Side-chain changes in a minibinder against a ribonuclease P protein

The starting design was a 74-residue minibinder with two strands and three helices, modelled against the ribonuclease P protein component from Hyphomicrobiales.

Target sequence: MREPRAHVTIGRLTKRPDFVAAASGRRFHTERMTVQARLREPSDPDTSGTGLRVGLTVTKRVGHATERNRIKRRLRAAVPVAAQDFATINADVVIIGRRDILTADYDVLIDDLRRALRVVTKPKSAHLSDRPLPSSPPLKGERRGHSHA

Starting design: EEEEEEEIDLSTIKAILEKAKNPEILEKYADEITAAYVMYKFAASGAPFIEFEIDDKELKAFVKEFSAYLEENQ

Backbone model:
């Protein structure tokens, strides 16, 4: 005789396994931001809303409070415009804003986001990720008044 | 202008998070850990848009909680 079912409430336990999987995925780096996404399944239990979900963040190391607020405000304005063509994709997207956003043209931010969204929301390639090996890190440390330009 | 594509697989991010109690690992992989933290907060909220700031203290707390979660589910 088998005792197969030590099953618990499904809805409360699935978020943690999904979290670990969601932390993997494609990333796209520019001097102004890093964007990462995971694709959701249409029947994913964590689909209280269908379509694109966006998380926008900065670290406190990128600058003073007024600078951080400006970075967030510029991204908050740019995201709806850039995301129009991706709104129906079932994906969770993280945007990590960097200091170079402070001096970027708005059109550059839109363009960054559109390219990033195109890359990170693509269906996973079965193979052909040959170039990830020698990625040069585009990340500059968050130093006030310093940047690689 | 430099742009880079990258893929981070599940085993890599899991290994980073398991080792991130070490301050050198936390600093080296801060962006990866930040992305994981945001995805965690995002899944917990259920909202279609979230916006927040993160400091090192919050990242350290997240790493500690994640390590405890792994011990309980291993």
């Amino acid at each position: 005789m088998r005792e197969p079912r030590a099953h618990v409430t499904i809805g409360r336990l699935t978020k943690r396994p999904d979290f670990v999987a969601a932390a993997s995925g494609r990333r796209f780096h520019t001097e102004r931001m890093t964007v990462q996404a995971r694709l959701r399944e249409p029947s994913d239990p964590d689909t209280s809303g269908t379509g694109l979900r966006v998380g926008l963040t900065v670290t406190k190391r990128v600058g003073h409070a007024t600078e951080r607020n400006r970075i967030k405000r510029r991204l908050r304005a740019a995201v709806p415009v850039a995301a129009q063509d991706f709104a129906t994709i079932n994906a969770d997207v993280v945007i990590i804003g960097r200091r170079d956003i402070l001096t970027a043209d708005y059109d550059v931010l839109i363009d960054d986001l559109r390219r990033a969204l195109r890359v990170v929301t693509k269906p996973k390639s079965a193979h052909l990720s040959d170039r990830p090996l020698p990625s040069s890190p585009p990340l500059k440390g968050e130093r006030r008044g310093h940047s690689h330009a | 202008e430099e742009e880079e594509e990258e893929e981070i697989d599940l085993s890599t991010i899991k290994a980073i998070l398991e080792k991130a109690k070490n301050p050198e690992i936390l600093e080296k992989y801060a962006d990866e850990i930040t992305a994981a933290y945001v995805m965690y907060k995002f899944a917990a909220s259920g909202a279609p848009f979230i916006e927040f700031e993160i400091d090192d203290k919050e990242l350290k707390a997240f790493v500690k909680e994640f390590s405890a979660y792994l011990e309980e589910n291993q």

Each binder strand paired with a target strand through backbone hydrogen bonds: Glu4 to Ile8 with target Gly25 to His29, and Pro48 to Ile54 with target Val54 to Lys60. The binder's second helix laid Thr34, Val38, Met39 and Phe42 across the target's sheet around Val94 and Ile96, while binder Tyr40, Phe62 and Phe66 gathered around target Phe19. Acidic binder side chains met the surrounding arginines and lysines. All structures and outcomes described here were computed, and none was tested experimentally.

Design 1. E3R+D9L+V38F+E51D was predicted to bind far worse than the starting design. The binder could not be placed reliably, leaving only the old contacts as clues. Binder Glu3 and Glu51 had formed salt bridges with target Arg115 and Arg76, respectively, which a reversed charge and a shorter side chain may have disrupted. Phenylalanine may also have been too bulky where binder Val38 had met target Thr57 and Val94.

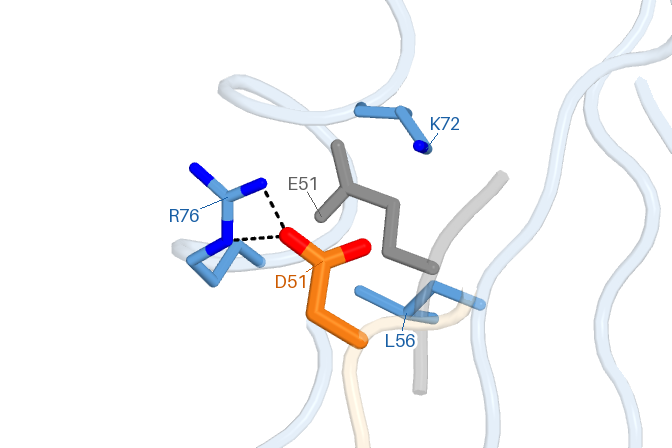
E51D beside target Leu56, Lys72 and Arg76, with the old side chain in gray, the new one in orange and target residues in blue. The close-ups each come from a single predicted structure, whose polar contacts are dashed; only those that persist from model to model count as bonds in the text.

Design 2. With I50M+I54E, predicted affinity fell sharply, and no dependable binding mode emerged. Both isoleucines belonged to the binder's second pairing strand, and Ile54 had also rested against target Thr57. Branched side chains such as isoleucine favor strands, so their loss may have weakened the pairing.

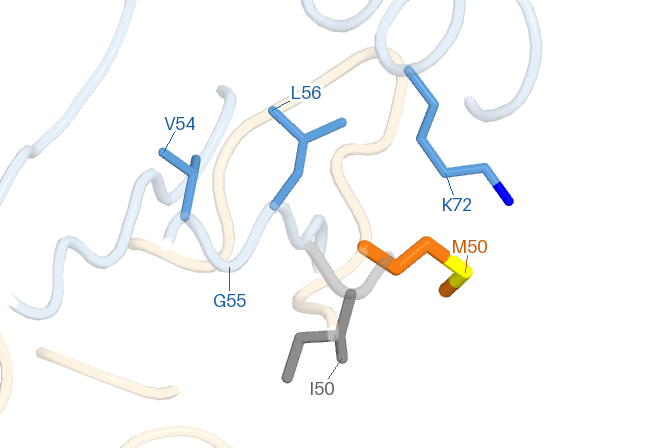
I50M, overlaid on the earlier pose, near target Val54, Gly55 and Leu56.

Design 3. E7D+I50M+F52L+D55R was predicted to destabilize the complex greatly, and the binder's position became uncertain. Binder Glu7 had lain against target Arg26, and Phe52 against target Thr57. Binder Asp55 had formed a salt bridge with target Lys60, so repulsion from the new arginine was one plausible contributor.

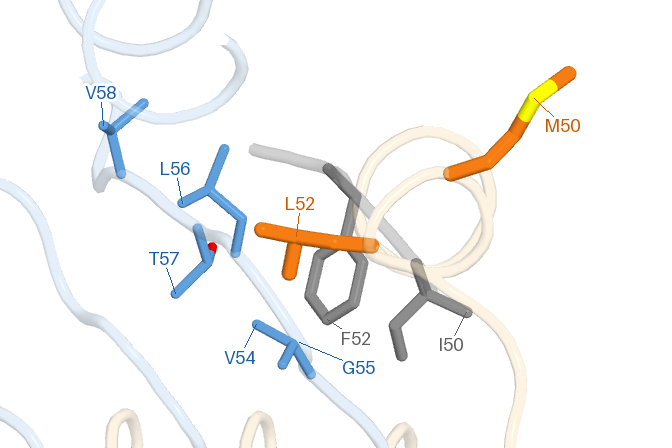
F52L+I50M, overlaid on the earlier pose, along target Val54 to Val58.

Design 4. Predicted binding was much weaker for E4Y+F49Y+E51Q+I54Q. No trustworthy arrangement was obtained from which to read new contacts. The changes touched both pairing strands, removing the charge that had engaged target Arg76 and the isoleucine that had covered target Thr57, but their effects could not be separated.

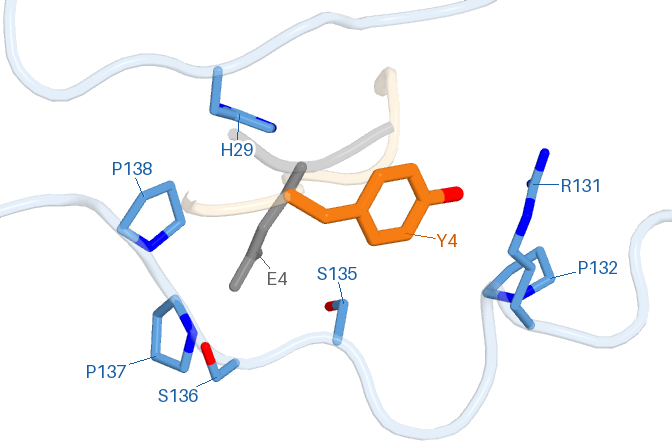
E4Y, overlaid on the earlier pose, near target His29, Arg131 and Pro132.

Design 5. D31E+F52M was predicted to stabilize the complex and became the running best. Binder Asp31 had formed a salt bridge with target Arg98. The longer Glu31 kept it, added another to target Arg27, hydrogen-bonded to target Thr34 and touched target Ile96. Binder Met52 preserved the strand pairing but lost the contacts with target Thr57, and binder Tyr69 gained contact with target Leu13. The glutamate's extra reach was a plausible explanation, although neither change was tried alone.

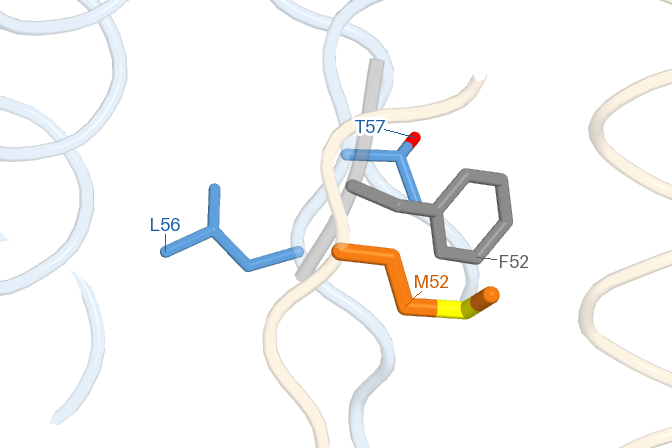
F52M beside target Leu56 and Thr57.

Design 6. Adding D9V+A35L to the running best was predicted to be severely damaging. Both original residues had only grazed the target. Binder Val9 now met target Ala23 and Ser24, and Leu35 pressed on target Arg27, Thr34 and Ile96. However, the binder shifted, and its Glu3 lost target Phe28 and Arg115. The added bulk may have pushed the helix out of its seat.

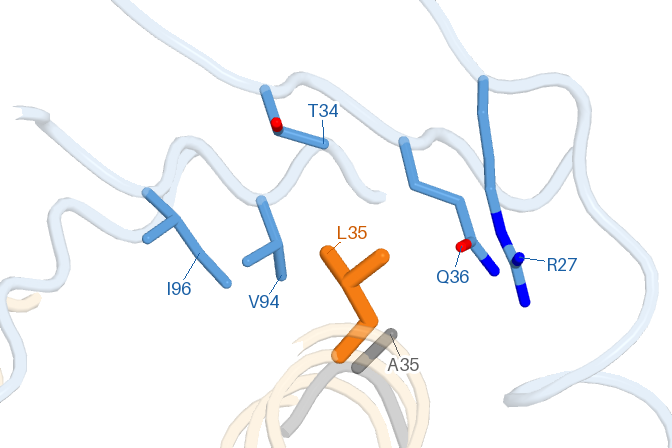
A35L, with the old binder overlaid on the new pose, near target Arg27, Thr34 and Ile96.

Design 7. E3S+A47E left predicted affinity about the same and was not kept. Binder Ser3 replaced the salt bridge to target Arg115 with a hydrogen bond, while binder Glu1 formed its own bridge to that arginine, perhaps compensating. Binder position 47 remained at the fringe of target Arg53.

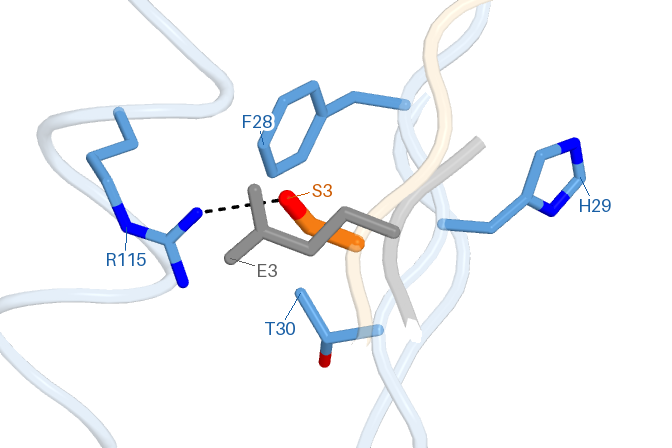
E3S beside target Phe28, Thr30 and Arg115.

Design 8. For E2R+E4Y+E53K+F62Y, predicted affinity dropped steeply, and the complex had no well-defined geometry. Binder Glu53 had formed salt bridges with target Arg68 and Lys72, which would probably repel a lysine. The changes facing target His29 and Phe19 could also have contributed.

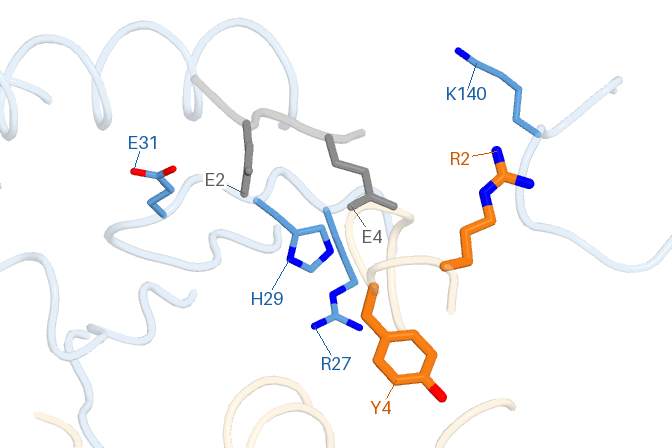
E4Y+E2R, overlaid on the earlier pose, near target Arg27, His29 and Glu31.

Design 9. E65R+F66H was predicted to be tolerated, without benefit, and the running best stood. Binder positions 65 and 69 lost contact with target Leu13, and His66 kept target Phe19 but not Val20. These lost contacts therefore appeared to matter little.

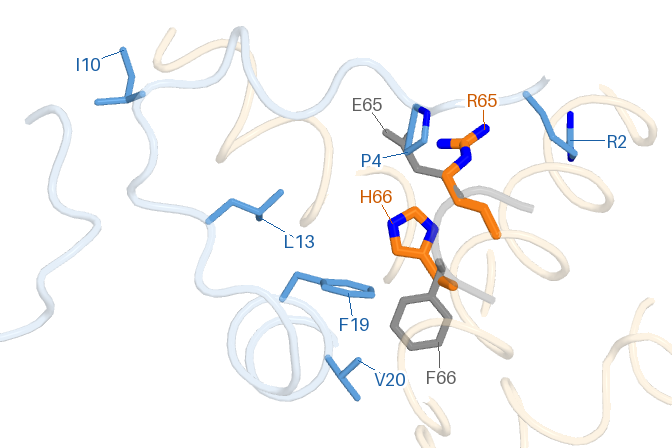
F66H+E65R near target Leu13, Phe19 and Val20.

Design 10. E5Y+E6D+E27I+D55E gave far weaker predicted binding, with no reliable placement of the binder. Binder Glu6 and Glu27 had formed salt bridges with target Arg27 and Arg61, respectively, and Glu5 had lain against target Phe28 and Val119. Shortening one acid and removing others may have spoiled the fit to this basic surface.

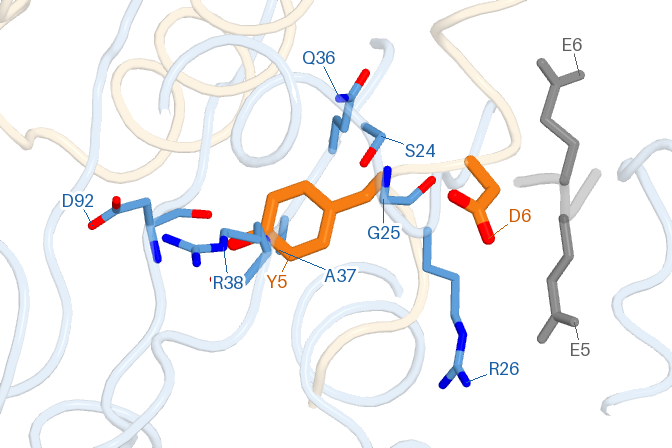
E6D+E5Y, overlaid on the earlier pose, near target Ser24, Gly25 and Arg26.

Design 11. Predicted affinity rose with E1Q+E4G+I8V+T34I, and all four changes were carried forward. Binder Gly4 and Val8 maintained the backbone pairing with target His29 and Gly25, while Gln1 made no lasting contact. Binder Ile34 offered target Ile96 a more hydrophobic partner than threonine had. Elsewhere, binder Glu2 gained a backbone hydrogen bond with target Glu31 and binder Met39 reached target Arg38, although binder Glu6 lost target His29. The extended pairing and nonpolar packing may both have helped.

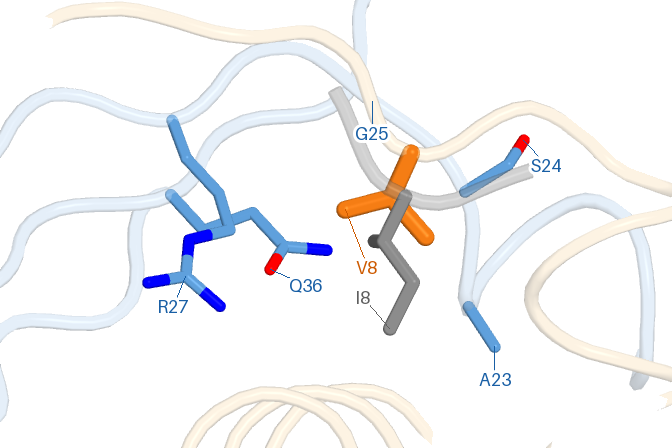
I8V beside target Ser24, Gly25 and Arg27.

Design 12. E2S+G4E+A43G+Y69F was predicted to bind worse and was set aside. Binder Ser2 still hydrogen-bonded to target Glu31, but no longer backbone to backbone. Binder Phe69 gained target Leu13 and Phe19, whereas Asp55 lost its salt bridge to target Lys60. These losses, or a helix-loosening glycine at binder position 43, may have outweighed the gains.

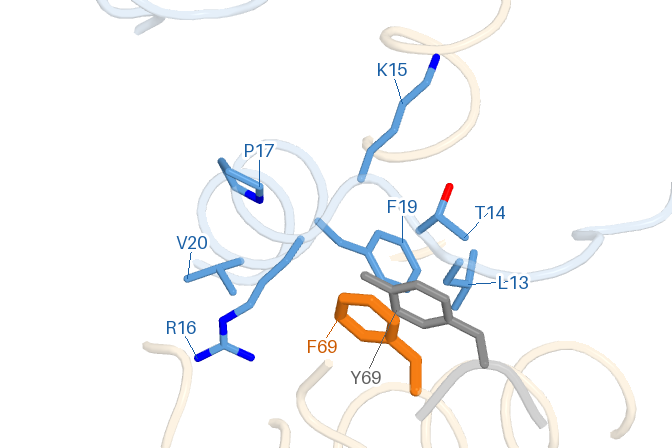
Y69F near target Leu13, Pro17 and Phe19.

Design 13. E5G+E31L+E51V+E53D was predicted to destabilize the complex severely. Binder Leu31 and Val51 still touched the target but gave up the salt bridges to its Arg27, Arg98 and Arg76. The shorter Asp53 held target Lys72 but not Arg68, Gly5 scarcely reached target Phe28 and Val119, and the binder moved. Hydrophobic contact apparently could not substitute for the lost charge pairing.

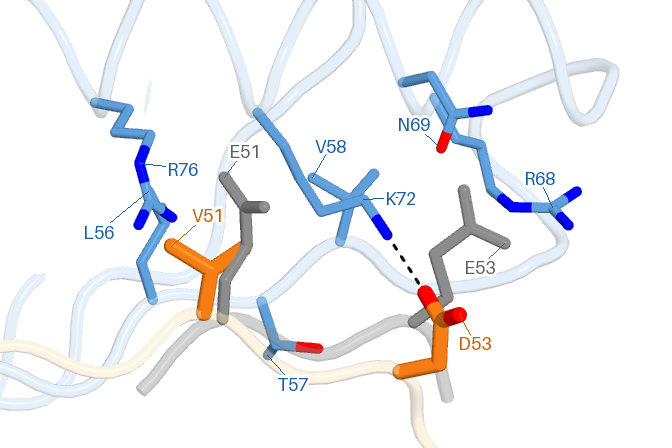
E53D+E51V near target Arg68, Lys72 and Arg76.

Design 14. With E2P+E32Q, predicted binding was essentially unchanged, and the running best was retained. Binder Pro2 traded the pairing with target Glu31 for a backbone hydrogen bond to target His29. Binder Gln32 stayed against target Arg27 without a salt bridge, a loss perhaps cushioned by the other binder acids around that arginine.

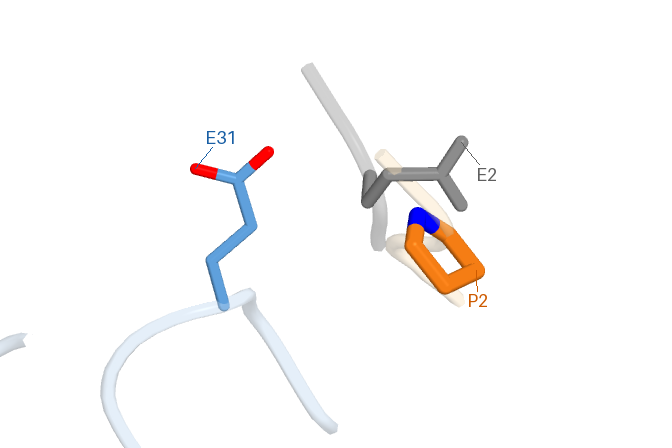
E2P beside target Glu31.

Design 15. F49Y+F66I was predicted to be advantageous and became the running best. Binder Tyr49 lay on target Val54 and Leu56 as phenylalanine had, and Ile66 kept target Phe19 but lost Val20. Binder Asp56 also lost its salt bridge to target Arg61. The contacts did not explain the improvement.

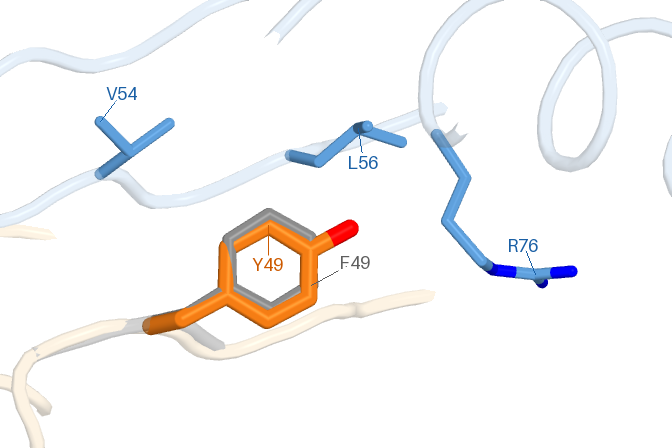
F49Y beside target Val54, Leu56 and Arg76.

Design 16. G4E+F42M made little difference to predicted affinity and was not adopted. Binder Glu4 kept the backbone pairing with target His29, suggesting that glycine was not essential there. Binder Met42 covered target Val54, Gly55 and Asp92, most of the phenylalanine's footprint, but not Arg53.

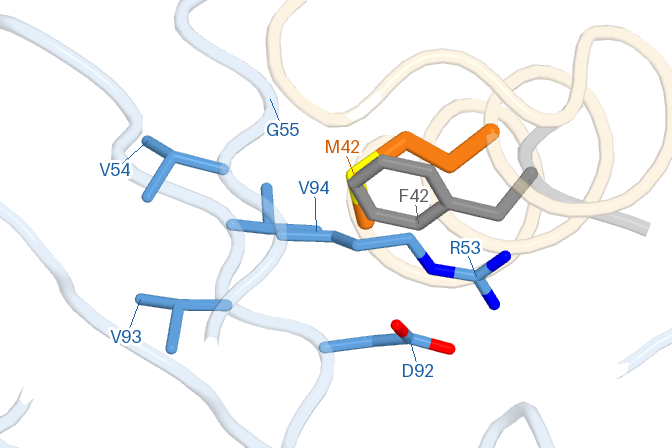
F42M near target Arg53, Val54, Gly55 and Asp92.

Design 15 was the best overall. It carried E1Q+E4G+I8V+D31E+T34I+F49Y+F52M+F66I and was predicted to bind far better than the starting design, through a confidently modelled interface.

Final design: QEEGEEEVDLSTIKAILEKAKNPEILEKYAEEIIAAYVMYKFAASGAPYIEMEIDDKELKAFVKEISAYLEENQ

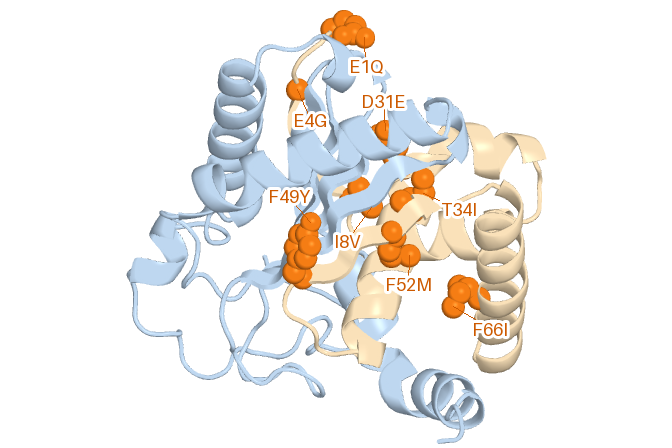
The final complex, with the target in pale blue, the binder in pale orange and side chains that differ from the start as orange spheres.

The predictions favored a binder that paired with both target strands, through positions 2 to 8 and 48 to 54. Because these bonds used the backbone, some side chains could vary: glycine or glutamate at 4, isoleucine or valine at 8, and phenylalanine or methionine at 52. On the target's sheet, they favored hydrophobic residues at binder positions 34, 38, 39 and 42, with a small alanine at 35. Target Phe19 was covered by aromatic residues at binder positions 40 and 62, while position 66 was more permissive. The favored acids were long enough to reach the target's basic groups: binder Glu6 to Arg27, Glu31 to Arg98, Glu51 to Arg76, and Glu53 to Arg68 and Lys72.

The predictions disfavored designs that shortened, neutralized or reversed these acids, enlarged binder positions 35 or 38, or replaced binder Ile50 or Ile54. Every design combined several changes, so these preferences remained inferences for any single position.